Substitutions in a minibinder against cytochrome c4

The target is cytochrome c4 from Burkholderiaceae.

Target sequence: MIGPRSVNMLRAGLRPLSVAALVGFASTCHAQSAANVQDTADGAESPFIATCVACHGALGAGTVTGGPRLAGKDPDYLAHALSMFKAGTRRSAVMQTVALTLSDSEIRELATFFSKQDPPLAEGAPPQQSLVLAGKQLAETGTGSDIPACFSCHAAGGKGNGARFPSIAGEPAAFVVARLHEFQARAKGKTPAPGTMTAVAATLNDAQIEAVAAYLSVTGP

Starting binder sequence: MKSERDLARLLGPKHADQYRALPPAQRESFFRFFGDPGMFRRLKRLLRSPDGRRLMAAFFRELPF

Predicted starting complex, target first:
């Protein structure tokens, strides 16, 4: 069995309420290792995974409060996103702080772990059906030559296509709204390259952003 | 594990107050991540730089959302 307590999710000290979803682990202990991440990462669950799920939901499913879904995304996409936070080229003070405390090998290990997960969607109140239907039309067909269909790049059903076009199915609506606004801000005063999310986001208004966010939040990954 | 008191001491008086004022789930997430001795040392190293201290200030502005 697992030896001494470690900083991974094998720890019984990750205790009851915050780890209720982890009850199936039988609350095992920390490993007392050579005090390096290799030893703690050997276990079934590292403490870094437990910490990620506190904001990103069980197995990285996402949260209705806006923690994006990590589960099932391309592992190179996830590693690159964490590296961008670490470098400060992608902004979020929370994720930059987290990423700056991770090594490059820990980033790859987390990316690999979450890329293999397939939990159910985060639970939340269902969006209004009219908003979902409008979002579906945008995602599947776009609006002629003005707004490209989201799935023309992100693949059918928004399931993703490699590291460049991550899965977007099942993303929490609050995250999609915030992320599209970030891309719009990056587009200000520029001519974004075609085929980039900066270019796509510049074509959307707030009603369209709300609609596509609502649709994606209920679209199975 | 480092204690919450150790973590508060590392953060300094202003950020310790912000940490203690976090919603319970966010406070526990912070503690589970940065109370690990290895992560505590990495946070300590980050906070030695002016950029890291500015980032921590922004962290507490963003986290209670």
């Amino acid at each position: 069995m697992i030896g001494p307590r470690s900083v991974n999710m094998l720890r019984a000290g990750l205790r009851p309420l915050s780890v209720a979803a982890l009850v199936g682990f039988a609350s095992t202990c920390h490993a007392q290792s050579a005090a390096n991440v290799q030893d703690t990462a050997d276990g079934a669950e590292s403490p870094f995974i437990a910490t990620c799920v506190a904001c990103h939901g069980a197995l990285g499913a996402g949260t209705v409060t806006g923690g994006p879904r990590l589960a099932g995304k391309d592992p190179d996409y996830l590693a690159h996103a964490l590296s961008m936070f670490k470098a400060g080229t992608r902004r979020s003070a929370v994720m930059q702080t987290v990423a700056l405390t991770l090594s490059d090998s820990e980033i790859r290990e987390l990316a690999t772990f979450f890329s293999k997960q397939d939990p159910p969607l985060a639970e939340g109140a269902p969006p209004q059906q009219s908003l979902v239907l409008a979002g579906k039309q945008l995602a599947e067909t776009g609006t002629g030559s003005d707004i490209p269909a989201c799935f023309s790049c992100h693949a059918a059903g928004g399931k993703g296509n490699g590291a460049r076009f991550p899965s977007i199915a099942g993303e929490p609506a609050a995250f999609v709204v915030a992320r599209l606004h970030e891309f719009q801000a990056r587009a200000k005063g520029k001519t974004p390259a075609p085929g980039t999310m900066t270019a796509v986001a510049a074509t959307l208004n707030d009603a369209q952003i709300e609609a596509v966010a609502a649709y994606l939040s209920v679209t199975g990954p | 594990m480092k204690s919450e008191r150790d973590l508060a001491r590392l953060l300094g008086p202003k950020h310790a107050d912000q940490y203690r004022a976090l919603p319970p789930a966010q406070r526990e997430s912070f503690f589970r991540f940065f109370g690990d001795p290895g992560m505590f040392r990495r946070l300590k190293r980050l906070l030695r730089s002016p950029d890291g201290r500015r980032l921590m200030a922004a962290f507490f502005r963003e986290l209670p959302f």

All structures here, and all verdicts on whether binding improves or declines, are computed rather than measured.

1. Binder S29, in helix 3, grazes target T51 and A54, while binder L46, in helix 4, grazes target T97 and L100. Does S29V+L46I hurt predicted binding? Result: No, it helps, and this variant becomes the working design. V29 now rests against target A54 and I46 against target L100, although binder F33 loses contact with target F48. Closer nonpolar contact probably explains the gain, which cannot be assigned to either substitution alone.

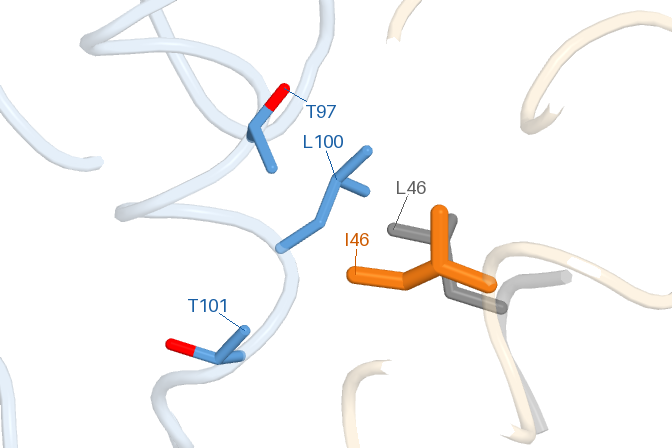
L46I beside target T97, L100 and T101, with the old side chain gray, the new one orange and target residues blue. Each close-up shows one of several predicted models, with close polar atoms joined by dashes; some don't hold up in repeat predictions, and the text doesn't count them.

2. In binder helix 5, A58 lightly touches target A93, and F59 lies against target V94 and T97. Is the binder with A58V+F59L predicted to be weaker or stronger? Result: Weaker. It has no reliable placement on the target. Leucine may cover less surface than the aromatic ring, or valine may suit the helix less well than alanine.

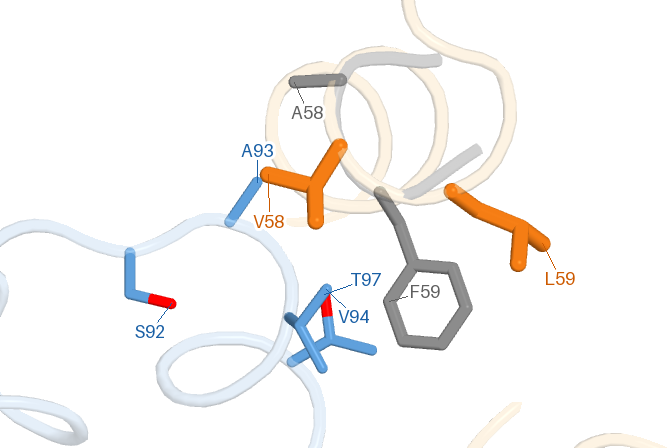
A58V+F59L laid onto the working design's pose, near target S92, A93, V94 and T97.

3. Binder R32 in helix 3 sits near the like-charged target R11, and binder L55 in helix 5 contacts target A93, Q96 and T97. What is the predicted consequence of R32D+L55N? Result: Reduced binding, with an uncertain pose. Any relief of charge repulsion may be outweighed by putting polar asparagine where leucine supplies nonpolar contact.

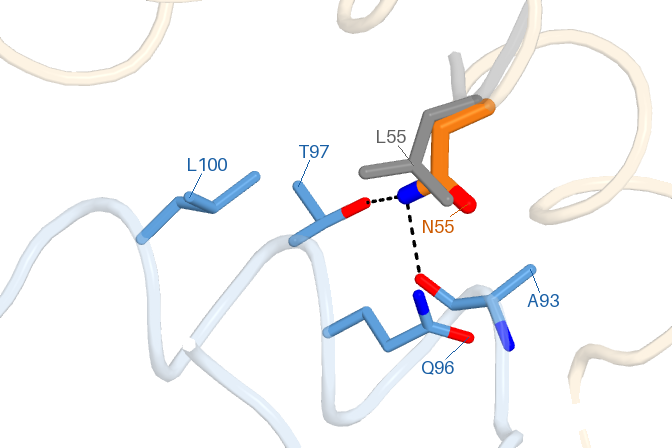
L55N with target A93, Q96, T97 and L100.

4. Binder R42, in helix 4, contacts target F48 and T101, hydrogen-bonds to the T101 backbone and forms a salt bridge with target E106. Binder F59 covers target V94 and T97. Does R42Y+F59Y raise, lower or preserve computed binding? Result: It lowers it sharply, and no dependable pose emerges. Tyrosine cannot replace the salt bridge, and a hydroxyl at position 59 may be costly to bury.

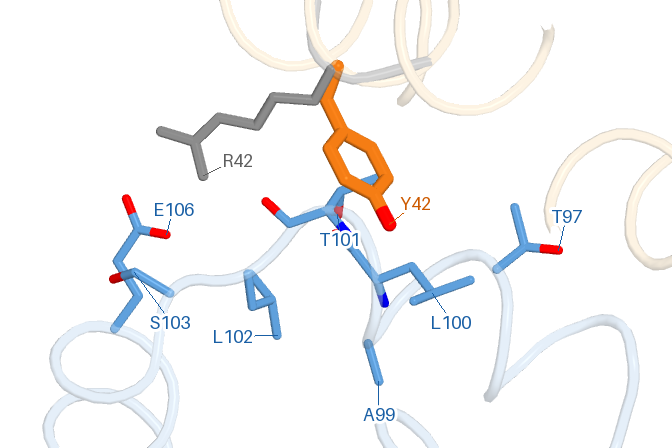
R42Y overlaid on the working design's pose, among target residues including T101, L102, S103 and E106.

5. Binder F33, in helix 3, leans on target T51, while binder R42 engages target F48, T101 and E106. Is F33Y+R42F expected to enhance or reduce affinity? Result: It is expected to reduce it greatly. The binder's position is unresolved. Losing arginine's charge and hydrogen bond is again a plausible cause, though the added hydroxyl at position 33 could contribute.

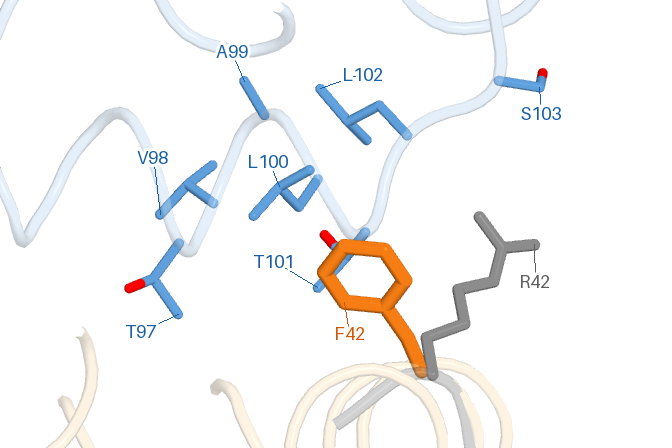
R42F placed on the working design's pose, with target residues T97 through S103.

6. Binder F33 has target T51 as its one firm partner. Does F33I hurt modelled binding? Result: No, it helps, and I33 enters the working design. Isoleucine reaches both T51 and A54 on the target, and binder M39 gains contact with target T101. The compact, branched side chain seems to fit the target helix better in this setting.

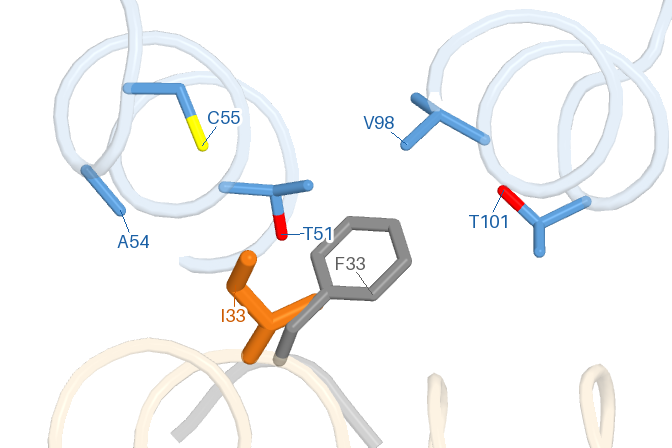
F33I beside target T51, A54, C55, V98 and T101.

7. Binder M39, in helix 4, lies against target F48 and T101. Weaker or stronger in prediction: the binder with M39R? Result: Weaker. R39 keeps both partners and adds a hydrogen bond to the target T101 backbone, and binder F34 gains target T97. However, binder I33 loses target A54 and binder R42 loses target F48. With these neighbours, accommodating arginine may cost more in packing than the new bond returns.

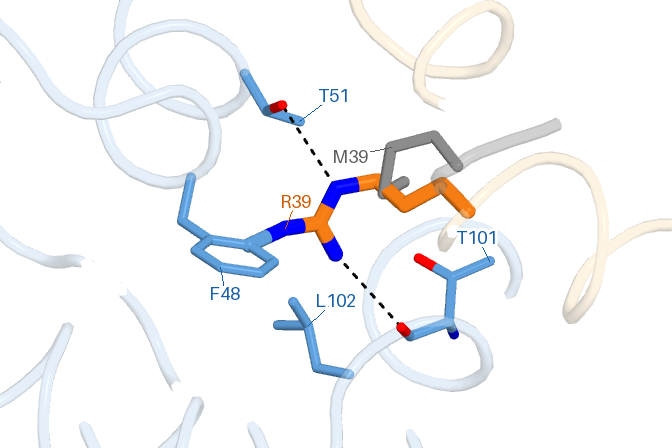
M39R with target F48, T51, T101 and L102.

8. Binder V29 now only brushes target A54 and C55. What does V29S mean for predicted binding? Result: Greatly reduced binding, without a trustworthy pose. Such light contacts do not explain so large a loss. Valine may help by shielding the edge of the interface from water, or by supporting the binder's own packing.

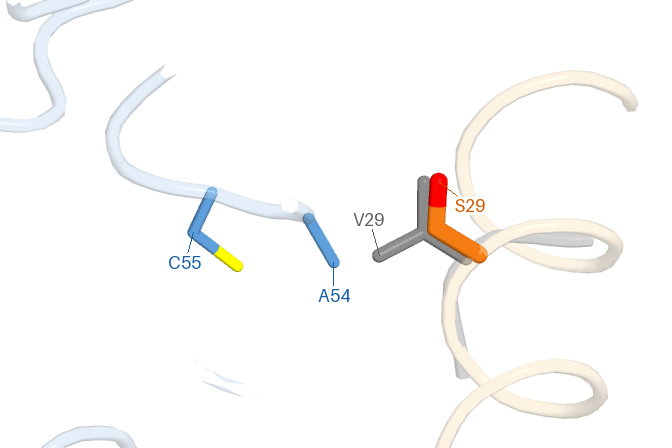
V29S superimposed on the working design's pose, next to target A54 and C55.

9. Binder V29 skims target A54 and C55, and binder M39 contacts target F48 and T101. Does V29A+M39S raise, lower or preserve predicted binding? Result: It lowers it greatly. The pose shifts, with A29 only grazing target T51 and A54. S39 touches target T101 and hydrogen-bonds to its backbone but misses F48. Binder F34 gains target T97 and T101, while binder I33, R42 and L55 lose target A54, F48 and T97, respectively. The smaller side chains probably cannot support the previous fit.

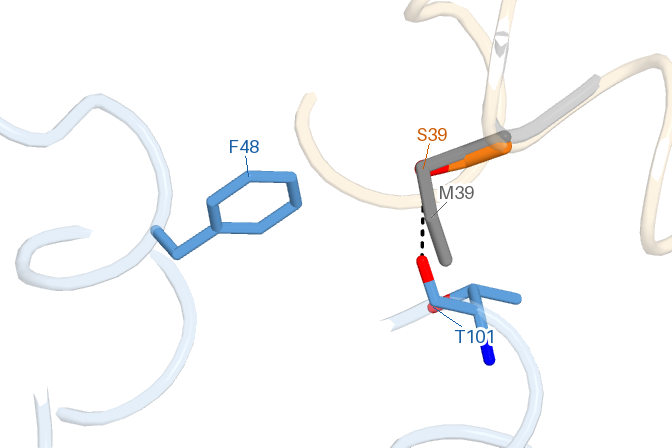
M39S near target F48 and T101, with the previous binder laid onto the new pose.

10. Binder R42 engages target F48, T101 and E106, and binder P64, in the terminal loop, just reaches target T65 and V94. Is R42K+P64A expected to enhance or reduce affinity? Result: It is expected to reduce it. K42 retains the contact and backbone hydrogen bond with target T101 but loses F48 and the E106 salt bridge. A64 has no steady partner. Binder E62 gains hydrogen bonds to target S92 and the V94 backbone, without making up the loss. Positive charge alone may be insufficient at position 42, although removing proline could also matter.

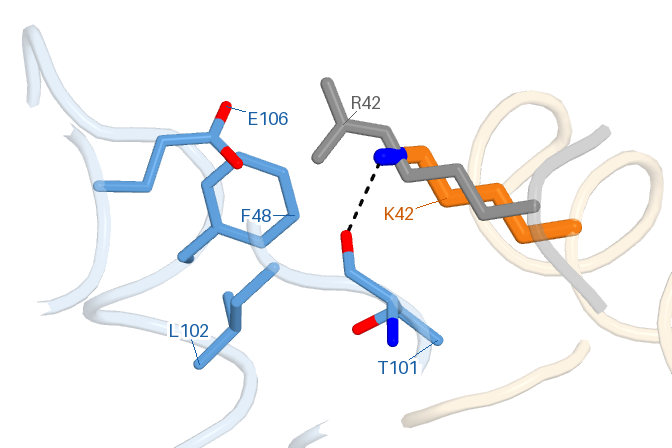
R42K with target F48, T101, L102 and E106.

11. Binder E62, in helix 5, rests on target A93 and hydrogen-bonds to its backbone. Does E62H hurt predicted binding? Result: Yes, severely. H62 makes only glancing contact with target A93 and V94, and the hydrogen bond disappears. Glutamate's flexible arm and carboxylate are probably better suited to meeting a backbone NH group here than histidine's ring.

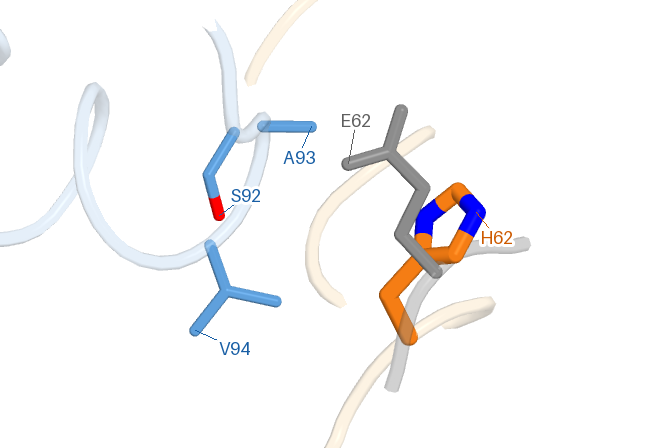
E62H beside target S92, A93 and V94.

12. Binder M39 spans target F48 and T101. Is the binder with M39G modelled as weaker or stronger? Result: Much weaker, with no well-defined placement. Glycine removes the side chain and makes the backbone more flexible, so it may both leave a gap at the interface and loosen helix 4.

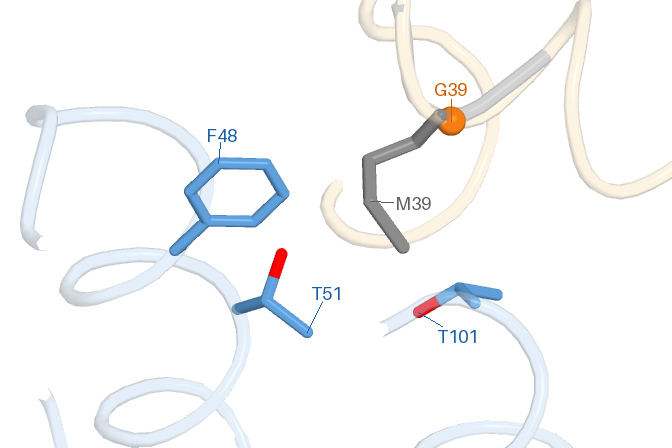
M39G laid onto the working design's pose, near target F48, T51 and T101.

13. Binder I33 contacts target T51 and A54, while binder R42 meets target F48, T101 and E106. What is the computed consequence of I33K+R42P? Result: Greatly reduced binding, and the pose is uncertain. Both substitutions are suspects: lysine brings charge into a largely nonpolar contact, while proline gives up arginine's polar bonds and tends to disrupt helices.

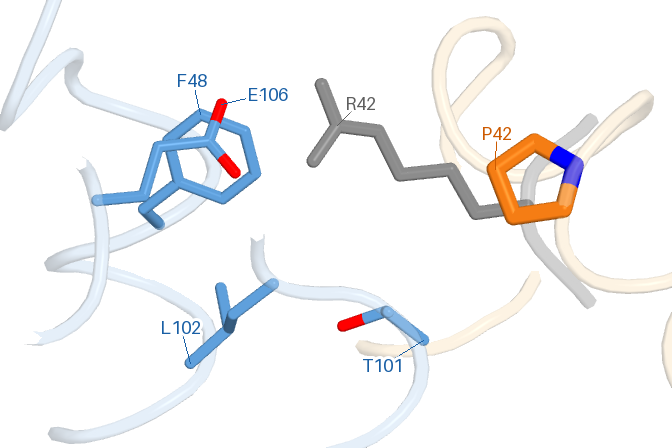
R42P overlaid on the working design's pose, with target F48, T101, L102 and E106.

14. Binder I46 sits against target L100. Does I46T raise, lower or preserve modelled binding? Result: It lowers it steeply, leaving no reliable pose. Threonine branches like isoleucine but is smaller and more polar, which suggests that the target's leucine needs a larger hydrophobic partner.

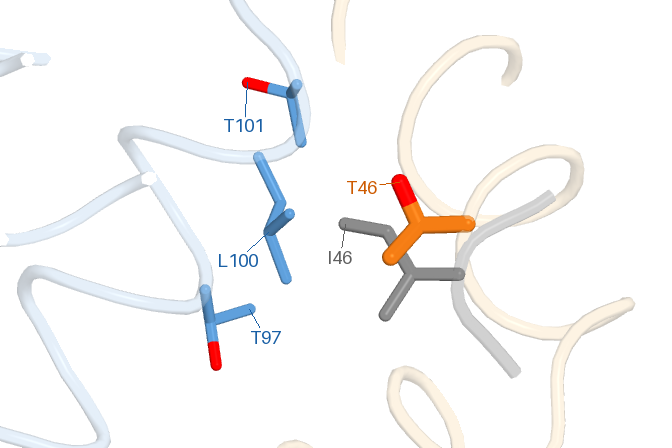
I46T beside target T97, L100 and T101.

15. Binder I33 lies on target T51 and A54, and binder F59 on target V94 and T97. Is I33F+F59V expected to enhance or reduce affinity? Result: A large reduction is expected, and the binder cannot be placed with confidence. I33F undoes the gain of variant 6, and valine at position 59 is probably too short to cover what the ring covers.

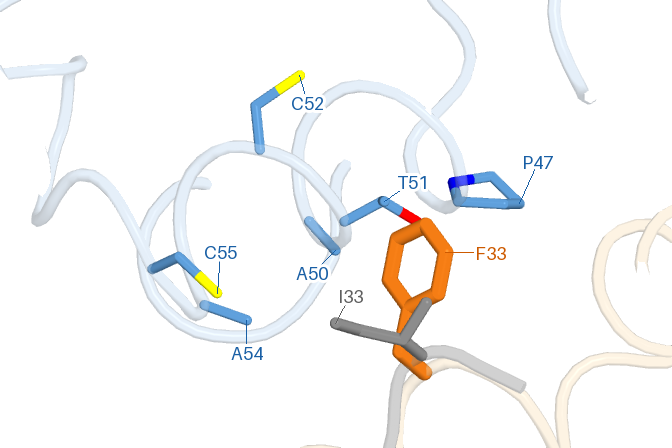
I33F placed on the working design's pose, among target residues including P47, A50, T51 and A54.

16. Binder I33 contacts target T51 and A54, and binder M39 contacts target F48 and T101. Weaker or stronger in prediction: the binder with I33F+M39R? Result: Much stronger, and both substitutions enter the working design. F33 nestles against target F48, T51 and L102, while R39 touches target T101 and forms a salt bridge with E106. Binder V29 gains target A50 and T51, and binder R32 gains target P47. Binder R42, L55 and E62 lose their packing against target F48, T97 and A93, respectively. Variants 6 and 7 show that each substitution is unfavorable alone, so the benefit depends on the pair. Together they may allow a fit in which the ring finds a hydrophobic patch and arginine reaches the target's glutamate.

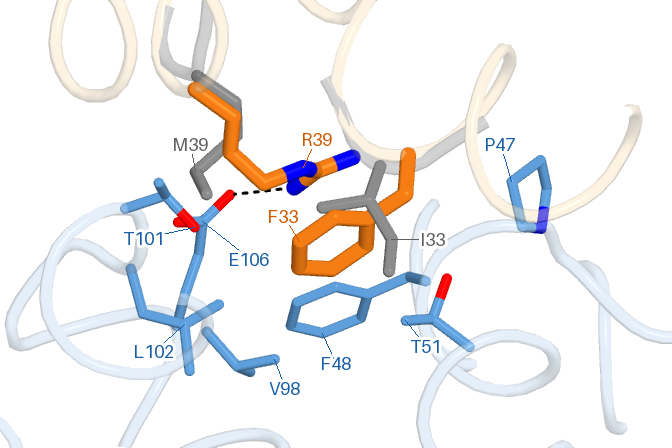
I33F+M39R with target residues including F48, T51, T101, L102 and E106, the previous binder laid onto the new pose.

17. Binder R39 touches target T101 and pairs with E106, while binder E62 now only skims target A93 and V94. Does R39I+E62K hurt predicted binding? Result: Yes, badly, and no dependable pose remains. Isoleucine cannot form the salt bridge, and reversing the charge at position 62 may add to the damage.

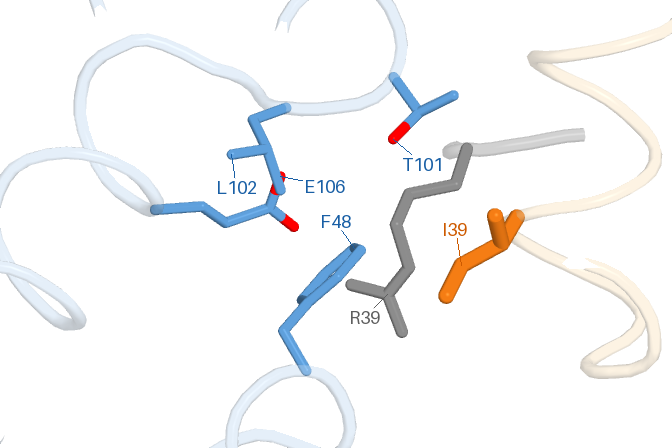
R39I beside target F48, T101, L102 and E106.

18. Binder I46 rests against target L100, and binder E62 brushes target A93 and V94. What is the predicted consequence of I46N+E62L? Result: Reduced binding, so the working design stands. N46 keeps contact with target L100 and hydrogen-bonds to its backbone, while L62 remains at the margin. Binder V29 gains a backbone hydrogen bond to target T51, binder F30 also meets T51, and binder F33 reaches target V98. These added contacts do not explain the decline. The cost of burying asparagine or exposing leucine is a possible cause.

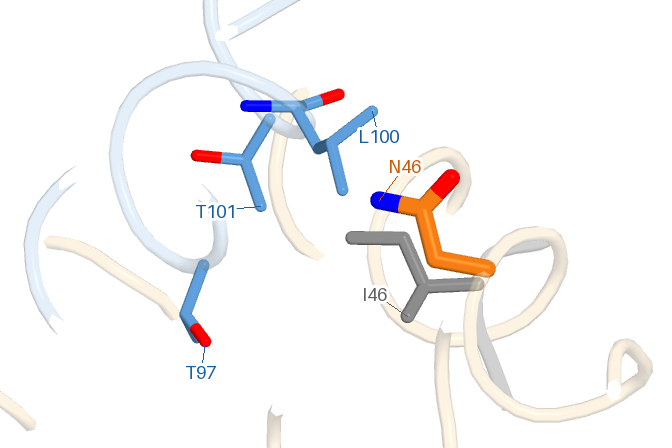
I46N with target T97, L100 and T101.

The best design overall is variant 16, which is predicted to bind far better than the starting binder and has a confidently modelled interface. Its net change is S29V+M39R+L46I, since position 33 returns to phenylalanine.

Final binder sequence: MKSERDLARLLGPKHADQYRALPPAQREVFFRFFGDPGRFRRLKRILRSPDGRRLMAAFFRELPF

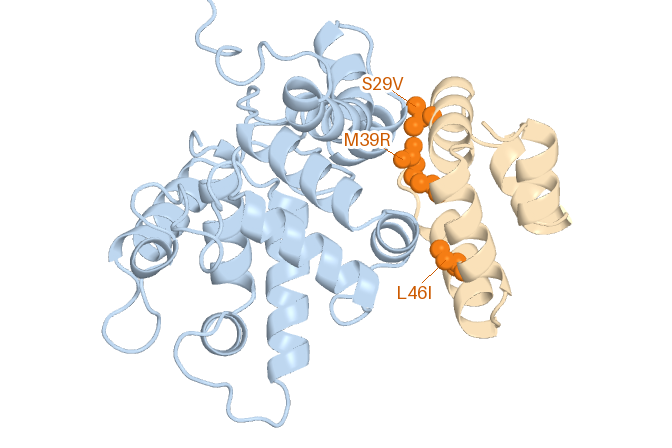
The final complex, with the target pale blue, the binder pale orange and the side chains of S29V+M39R+L46I as orange spheres.

The predictions favor a binder that combines hydrophobic packing with positive charge directed at target E106. In binder helix 3, they favor valine at position 29 against target A50 and T51, and phenylalanine at 33 against target F48, T51 and L102. In helix 4, they favor arginines at 39 and 42, both paired with target E106, with R42 also bonding to the target T101 backbone. Binder positions 33 and 39 are best chosen together: isoleucine is preferred alongside methionine, but phenylalanine with arginine does best.

They also favor isoleucine at binder position 46 against target L100, and keeping binder L55, F59 and E62 along the target stretch from A93 to T97, though L55 and F59 are tested only in paired substitutions. Predicted binding falls in variants with small or neutral polar replacements at 29, 39 or 46, a replacement for R42 or E62, or a smaller side chain at 59. An extra hydrogen bond is no assurance of improvement, especially when it comes at the expense of hydrophobic fit.